Designing a minibinder against a bacterial CPCC domain

A histidine on a short helix, flanked by a phenylalanine from a nearby strand, marks this site on a bacterial cysteine-rich CPCC domain-containing protein. The binder is a helical miniprotein of 69 residues. All structures and outcomes here are computed, and none has been tested in the laboratory.

Target sequence: MPLHQCPCCDYFSLPTRGEYDICNVCFWEDNGIDVDEPDEYSGPNHMTLREGRQNFLQVGACHPNSVKHVMHVDDRLWLRYRGRTLKT

Starting binder: PKREAKLVRAIIEQYGLHELFSALEELERLVEEGGEEAERKAEYILEKLVEALIKKVPGFDEFWEWFRQ

A model of the two together, with the target as the first chain:
Amino acid sequence: MPLHQCPCCDYFSLPTRGEYDICNVCFWEDNGIDVDEPDEYSGPNHMTLREGRQNFLQVGACHPNSVKHVMHVDDRLWLRYRGRTLKT
Amino acid sequence: PKREAKLVRAIIEQYGLHELFSALEELERLVEEGGEEAERKAEYILEKLVEALIKKVPGFDEFWEWFRQ
């Protein structure tokens, strides 16, 4: 049951890529944008991926409205994580 | 209603609302089936699921409004 890496939070939380699945960790809606397109506007998320990644680092979700709905921090320990860096 | 079904699943799973899984699975089946009649049925089930989530999940009504912008 392979999970795919979320472009916003870098946790392996998504059942596939590009199918509008909601990441349980940060609540990013996956429309297929990835770290190689950090400044493409994501209509479903109302922001760019760069903005979503910054929000996750600051408040723990891709958007303040999602903070109360994301996976509890302790539950992330069961997920694979591999940090990535956005292109400049 | 594909995006909406994905959101509803995420919320149902996050809050452990097991009583809603049967309706959620039917919604997902209808979305996958496609077509005018299936979409009409899916919209009805989605509406009922959203109504239930608004009652059961604090803050969901504000989140739903934002999600649909």

The histidine is the target's His69 and the phenylalanine its Phe27. The binder meets them with its first and fourth helices, while its Lys2, Arg3 and Lys6 form salt bridges to the target's Glu19, Glu29 and Asp21. Each design mutates the incumbent, the best binder so far.

Design 1. What happens on changing the binder's phenylalanine 63 to tryptophan, in the fourth helix? Result: this is expected to be a much weaker binder. Phenylalanine rests against the target's Phe27, Asn65, Ser66 and His69. Tryptophan reaches the same residues, now hydrogen bonding to Ser66, so its double ring may simply be too bulky to sit comfortably.

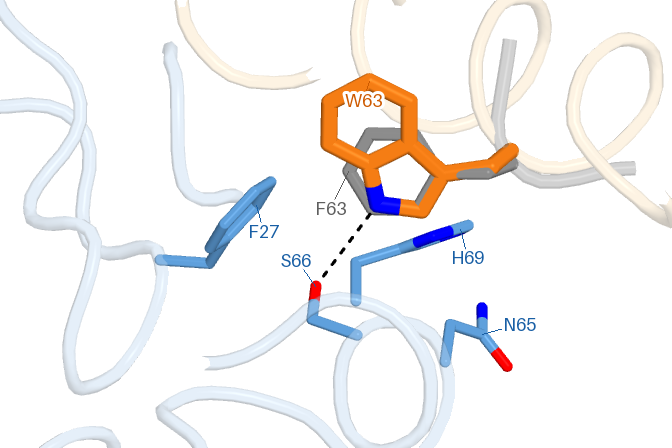
Phenylalanine 63 to tryptophan, with the old side chain in gray, the new one in orange and the target's Phe27, Asn65, Ser66 and His69 in blue. Throughout, dashed lines are the polar contacts of just the one model drawn; the text counts only contacts that most of the models share.

Design 2. Does mutating glutamine 69 to glutamate, at the binder's tail, matter? Result: the mutation is predicted to be neutral. Both side chains only graze the target's His46, so the added charge probably has little to act on.

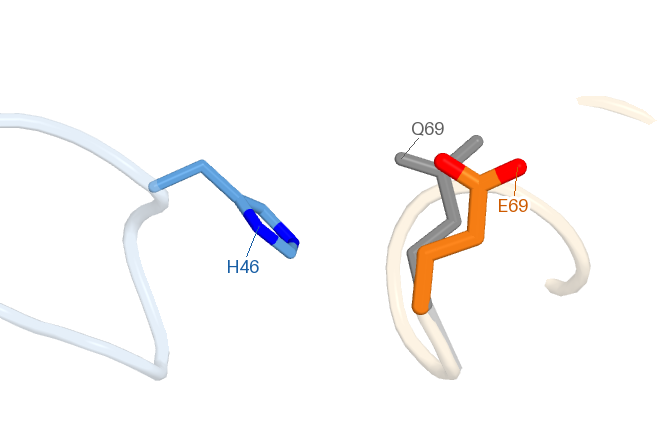
Glutamine 69 to glutamate, near the target's His46.

Design 3. How about phenylalanine 60 to leucine, in the binder's fourth helix? Result: this is expected to be a stronger binder, and it becomes the incumbent. Either residue only brushes the target's His69, so the contacts do not explain the gain. Leucine may fit better among the binder's own helices.

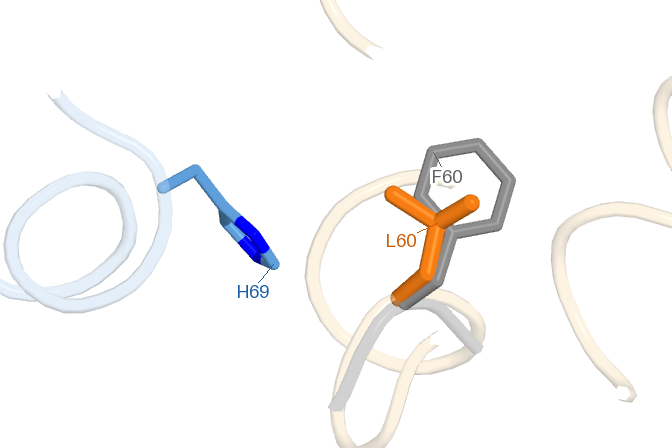
Phenylalanine 60 to leucine, near the target's His69.

Design 4. What follows from glutamine 14 to glutamate, in the binder's first helix? Result: the change is predicted to be strongly deleterious. Glutamine lies against the target's His69 and hydrogen bonds to the backbone of Val70. Glutamate keeps the first contact but loses the bond, plausibly because it has no amide hydrogen to donate.

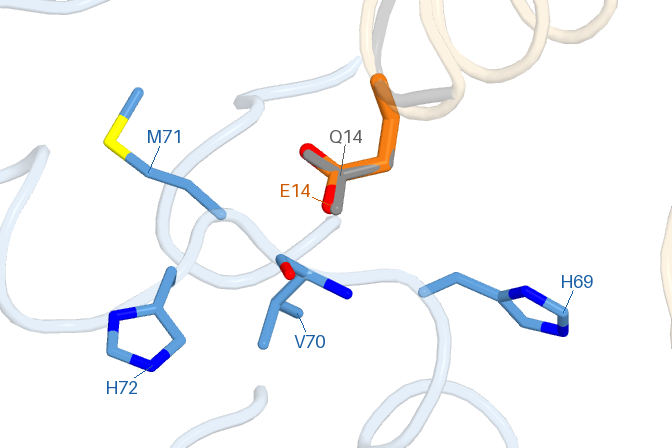
Glutamine 14 to glutamate, with the target's His69, Val70, Met71 and His72.

Design 5. What does changing the binder's leucine 60 to alanine do? Result: a much weaker binder is expected. Position 60 still just skims the target's His69. Elsewhere, the binder's Arg3 gains a hydrogen bond to the backbone of target Pro44, but its Ile11 stops packing against His69 and its Lys2 against Glu19. A cavity left by alanine could be shifting the first helix.

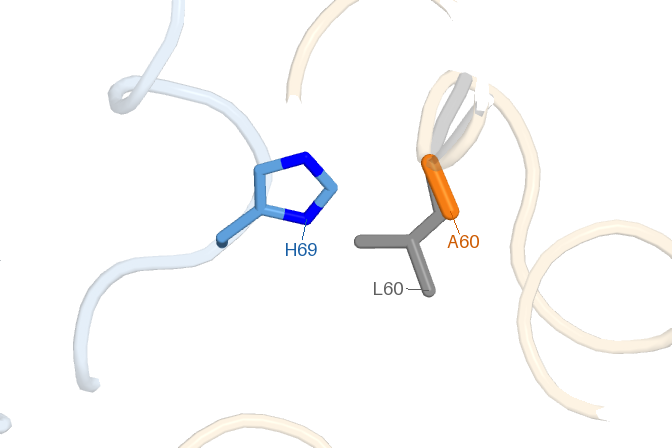
Leucine 60 to alanine, near the target's His69.

Design 6. And the binder's leucine 60 to arginine? Result: this is predicted to be highly deleterious. The binder can no longer be placed on the target with confidence, so there are no new contacts to read. A long, charged side chain probably suits poorly a position that needs hydrophobic packing.

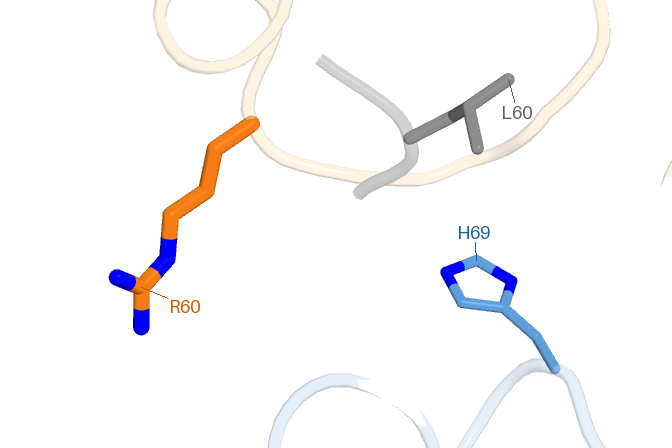
Leucine 60 to arginine, overlaid on the incumbent's pose near the target's His69.

Design 7. What is the effect of proline 58 to arginine, in the loop before the binder's fourth helix? Result: the design is expected to be a far weaker binder. Both residues make only glancing contact with the target's Lys68 and His69, and the binder's Lys2 loses its packing against Glu19. This hardly explains the drop. Proline may brace the loop, or arginine may be repelled by Lys68.

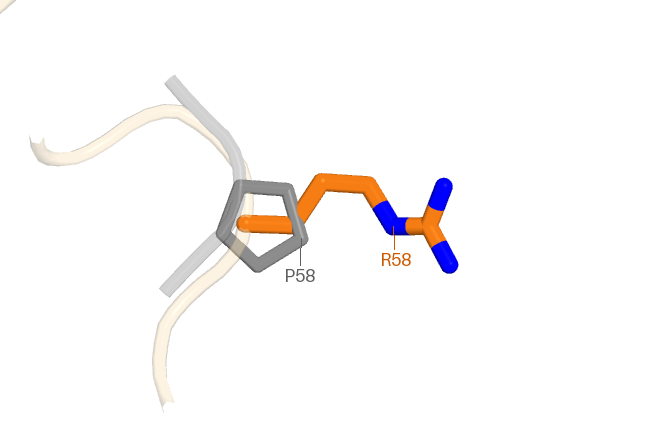
Proline 58 to arginine, with no target residue near enough to be drawn.

Design 8. How does glutamate 13 to phenylalanine, in the binder's first helix, fare? Result: it is predicted to be deleterious. Neither residue holds a lasting contact with the target, and the binder's Arg3 even gains a hydrogen bond to the backbone of target Pro44. The cause is unclear, though an exposed hydrophobic ring may be a liability.

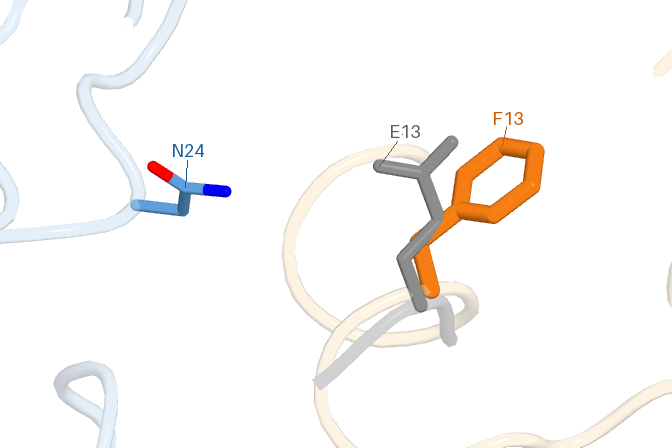
Glutamate 13 to phenylalanine, with the target's Asn24.

Design 9. What comes of changing the binder's phenylalanine 63 to isoleucine? Result: this is expected to be a weaker binder. Isoleucine keeps the target's Asn65, Ser66 and His69 but not Phe27. The binder's Leu7 and Tyr15 gain packing against the target's Ile22 and His69, while its Lys2 and Arg3 lose theirs against Glu19 and Glu29. Isoleucine branches right next to the backbone, which may be awkward in this helix.

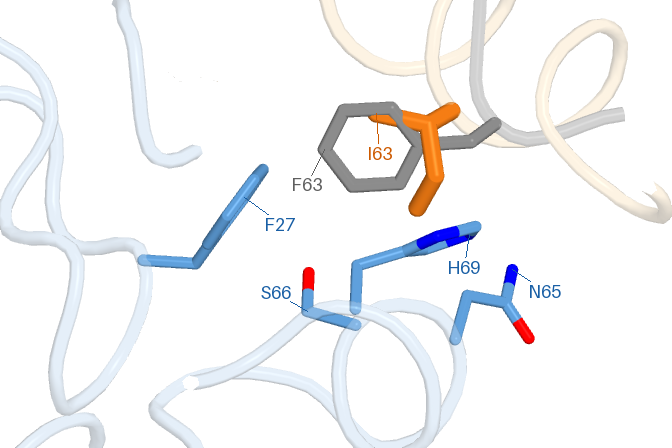
Phenylalanine 63 to isoleucine, with the target's Phe27, Asn65, Ser66 and His69.

Design 10. What about the binder's glutamine 14 to histidine? Result: the mutation is predicted to be strongly deleterious. Histidine still lies against the target's His69 and bonds to that residue's backbone instead of Val70's. The binder's Leu7 and Ala10 also reach target Phe27, and its Arg3 bonds to the backbone of Pro44. These gains do not account for the outcome, but a rigid ring may fit here less well than an amide.

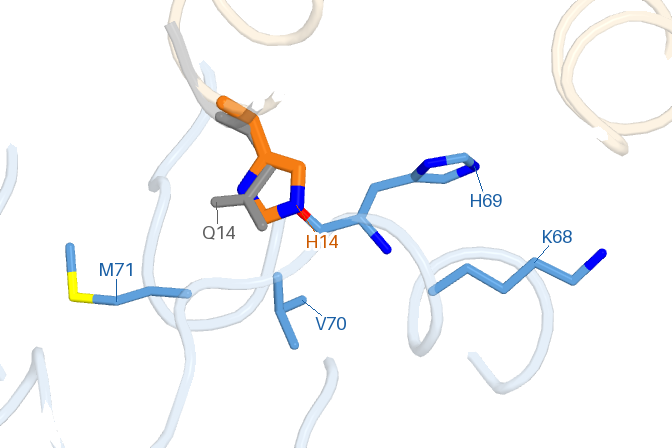
Glutamine 14 to histidine, with the target's Lys68, His69, Val70 and Met71.

Design 11. Where does the binder's phenylalanine 63 to tyrosine lead? Result: a stronger binder is expected, and it takes over as the incumbent, keeping Leu60. Tyrosine packs against the target's Asn65, Ser66 and His69 and lets go of Phe27, so losing Phe27 is unlikely to be the whole problem with isoleucine. The hydroxyl may suit these polar neighbors, although no new hydrogen bond appears.

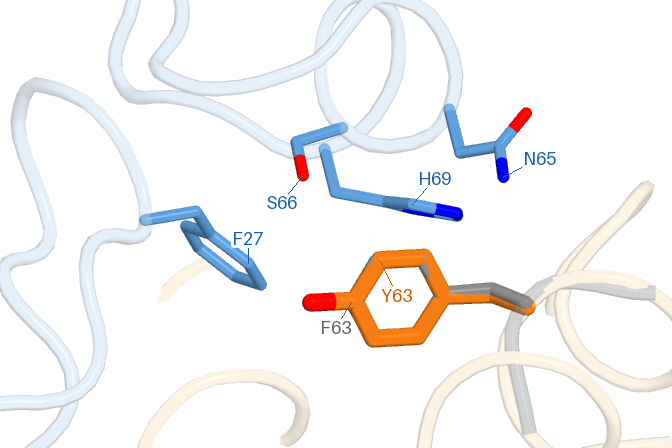
Phenylalanine 63 to tyrosine, with the target's Phe27, Asn65, Ser66 and His69.

Design 12. What happens with tryptophan 66 to glutamine, late in the binder's fourth helix? Result: this is expected to be a much weaker binder. Tryptophan covers the target's His46 and His63, with a backbone hydrogen bond to His46. Glutamine trades all this for a bond to target Asn65, while the binder's Leu7 gains packing against Ile22 and its Lys2 loses it against Glu19. A polar side chain seems a poor substitute for hydrophobic surface here.

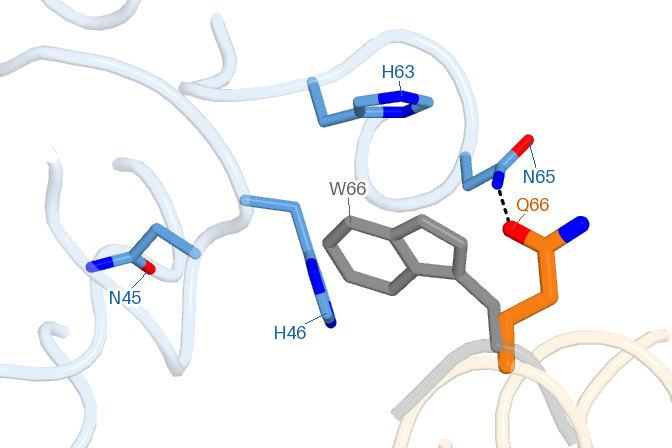
Tryptophan 66 to glutamine, with the target's Asn45, His46, His63 and Asn65.

Design 13. How does the binder respond to glutamine 14 to asparagine? Result: the mutation is predicted to be beneficial, and it joins Leu60 and Tyr63 in the new incumbent. Asparagine gives up the bond to target Val70 but hydrogen bonds to the backbones of Asn24 and His69 and to the Asn24 side chain, while packing against Asn24 and Met71. The binder's Glu13 now bonds to Asn24 too, and its Leu7 and Tyr63 reach Phe27. The shorter amide apparently seats the helix better, outweighing the loss of binder Trp66's backbone bond and of some packing by Lys2 and Arg3.

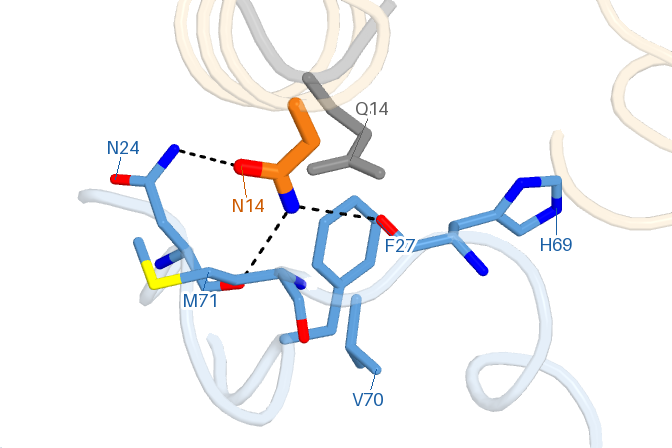
Glutamine 14 to asparagine, with the target's Asn24, Phe27, His69, Val70 and Met71.

Design 14. What does the binder's glutamate 13 to threonine change? Result: it is predicted to be neutral, and Glu13 stays. The hydrogen bond to the target's Asn24 fades to a light touch, while the binder's Leu7 picks up target Ile22. That bond therefore looks dispensable.

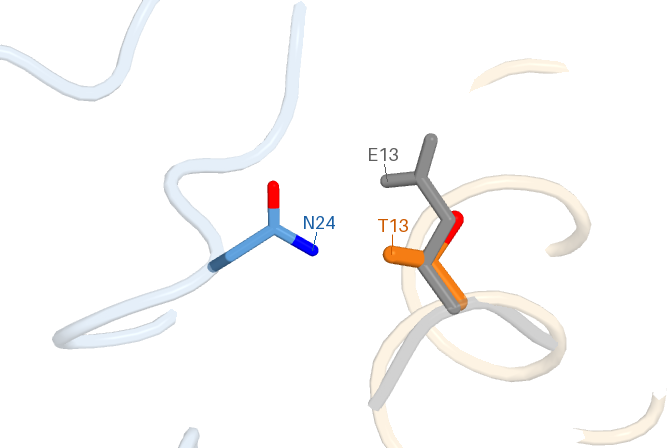
Glutamate 13 to threonine, with the target's Asn24.

Design 15. And the binder's tryptophan 66 to leucine? Result: this is expected to be an equally strong binder, so the incumbent stands. Leucine leaves the target's His46 and His63 to rest on Asn65, and the binder's Leu7 and Phe67 both gain target Ile22. Set beside glutamine, tried on an earlier incumbent, this suggests that hydrophobic character matters more than the histidine contacts.

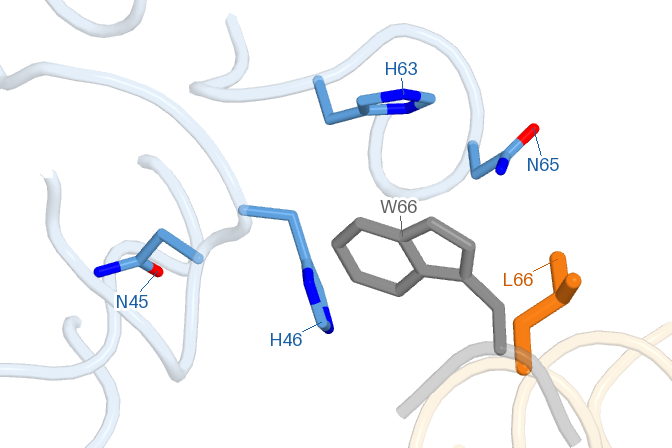
Tryptophan 66 to leucine, with the target's Asn45, His46, His63 and Asn65.

Design 16. What results from the binder's tyrosine 63 to leucine? Result: the swap is predicted to be neutral, and Tyr63 remains. Leucine matches tyrosine's contacts with the target's Phe27, Asn65, Ser66 and His69, and the binder's Leu7 adds Ile22. With Asn14 present, neither ring nor hydroxyl seems essential, and the contrast with isoleucine points to shape.

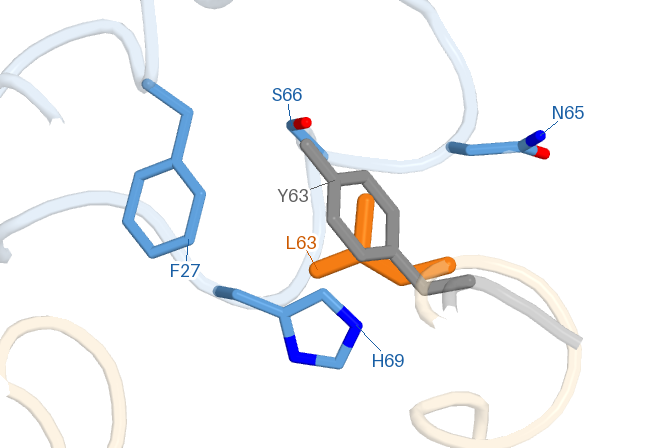
Tyrosine 63 to leucine, with the target's Phe27, Asn65, Ser66 and His69.

Design 17. What about tyrosine 15 to glycine, in the binder's first helix? Result: a far weaker binder is expected. Tyrosine packs against the target's His69 and hydrogen bonds both to it and to the backbone of Lys68. With glycine, no reliable binding arrangement emerges. The loss of the side chain and glycine's tendency to loosen helices may both contribute.

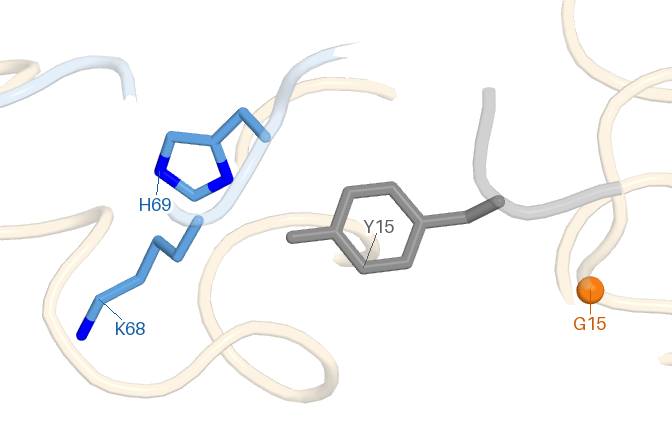
Tyrosine 15 to glycine, overlaid on the incumbent's pose with the target's Lys68 and His69.

The best overall is design 13, which carries phenylalanine 60 to leucine, phenylalanine 63 to tyrosine and glutamine 14 to asparagine. Its interface is modelled with confidence, and it is expected to be a much stronger binder than the starting design.

Final binder: PKREAKLVRAIIENYGLHELFSALEELERLVEEGGEEAERKAEYILEKLVEALIKKVPGLDEYWEWFRQ

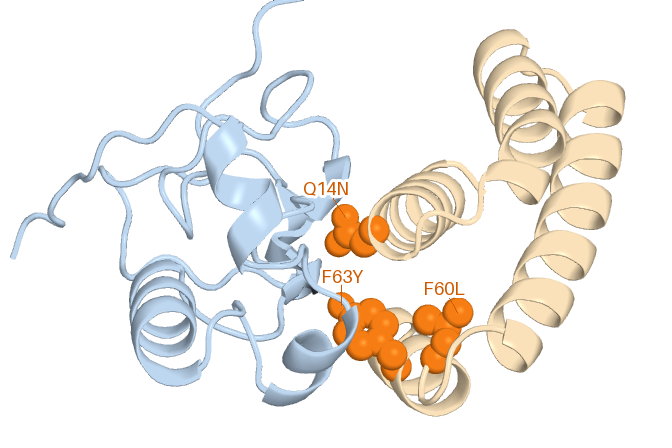
The final complex, with the target in pale blue, the binder in pale orange and the side chains that differ from the start as orange spheres.

What does this target want? The predictions favor a binder that surrounds the target's His69 and Phe27. That means asparagine at binder position 14 to link the target's Asn24 and His69, tyrosine at 15 to hold Lys68 and His69, and tyrosine or leucine at 63. They also favor tryptophan or leucine at 66, with leucine at 60 and proline at 58 as likely structural supports. The binder's Leu7, Ala10 and Ile11 cover target Phe27, and its Lys2, Arg3 and Lys6 pair with the target's acidic residues, though none of these is tested by mutation.

The binder tolerates threonine at 13 and glutamate at 69. The predictions argue against glutamate or histidine at 14, glycine at 15, phenylalanine at 13, arginine at 58, alanine or arginine at 60, tryptophan or isoleucine at 63, and glutamine at 66.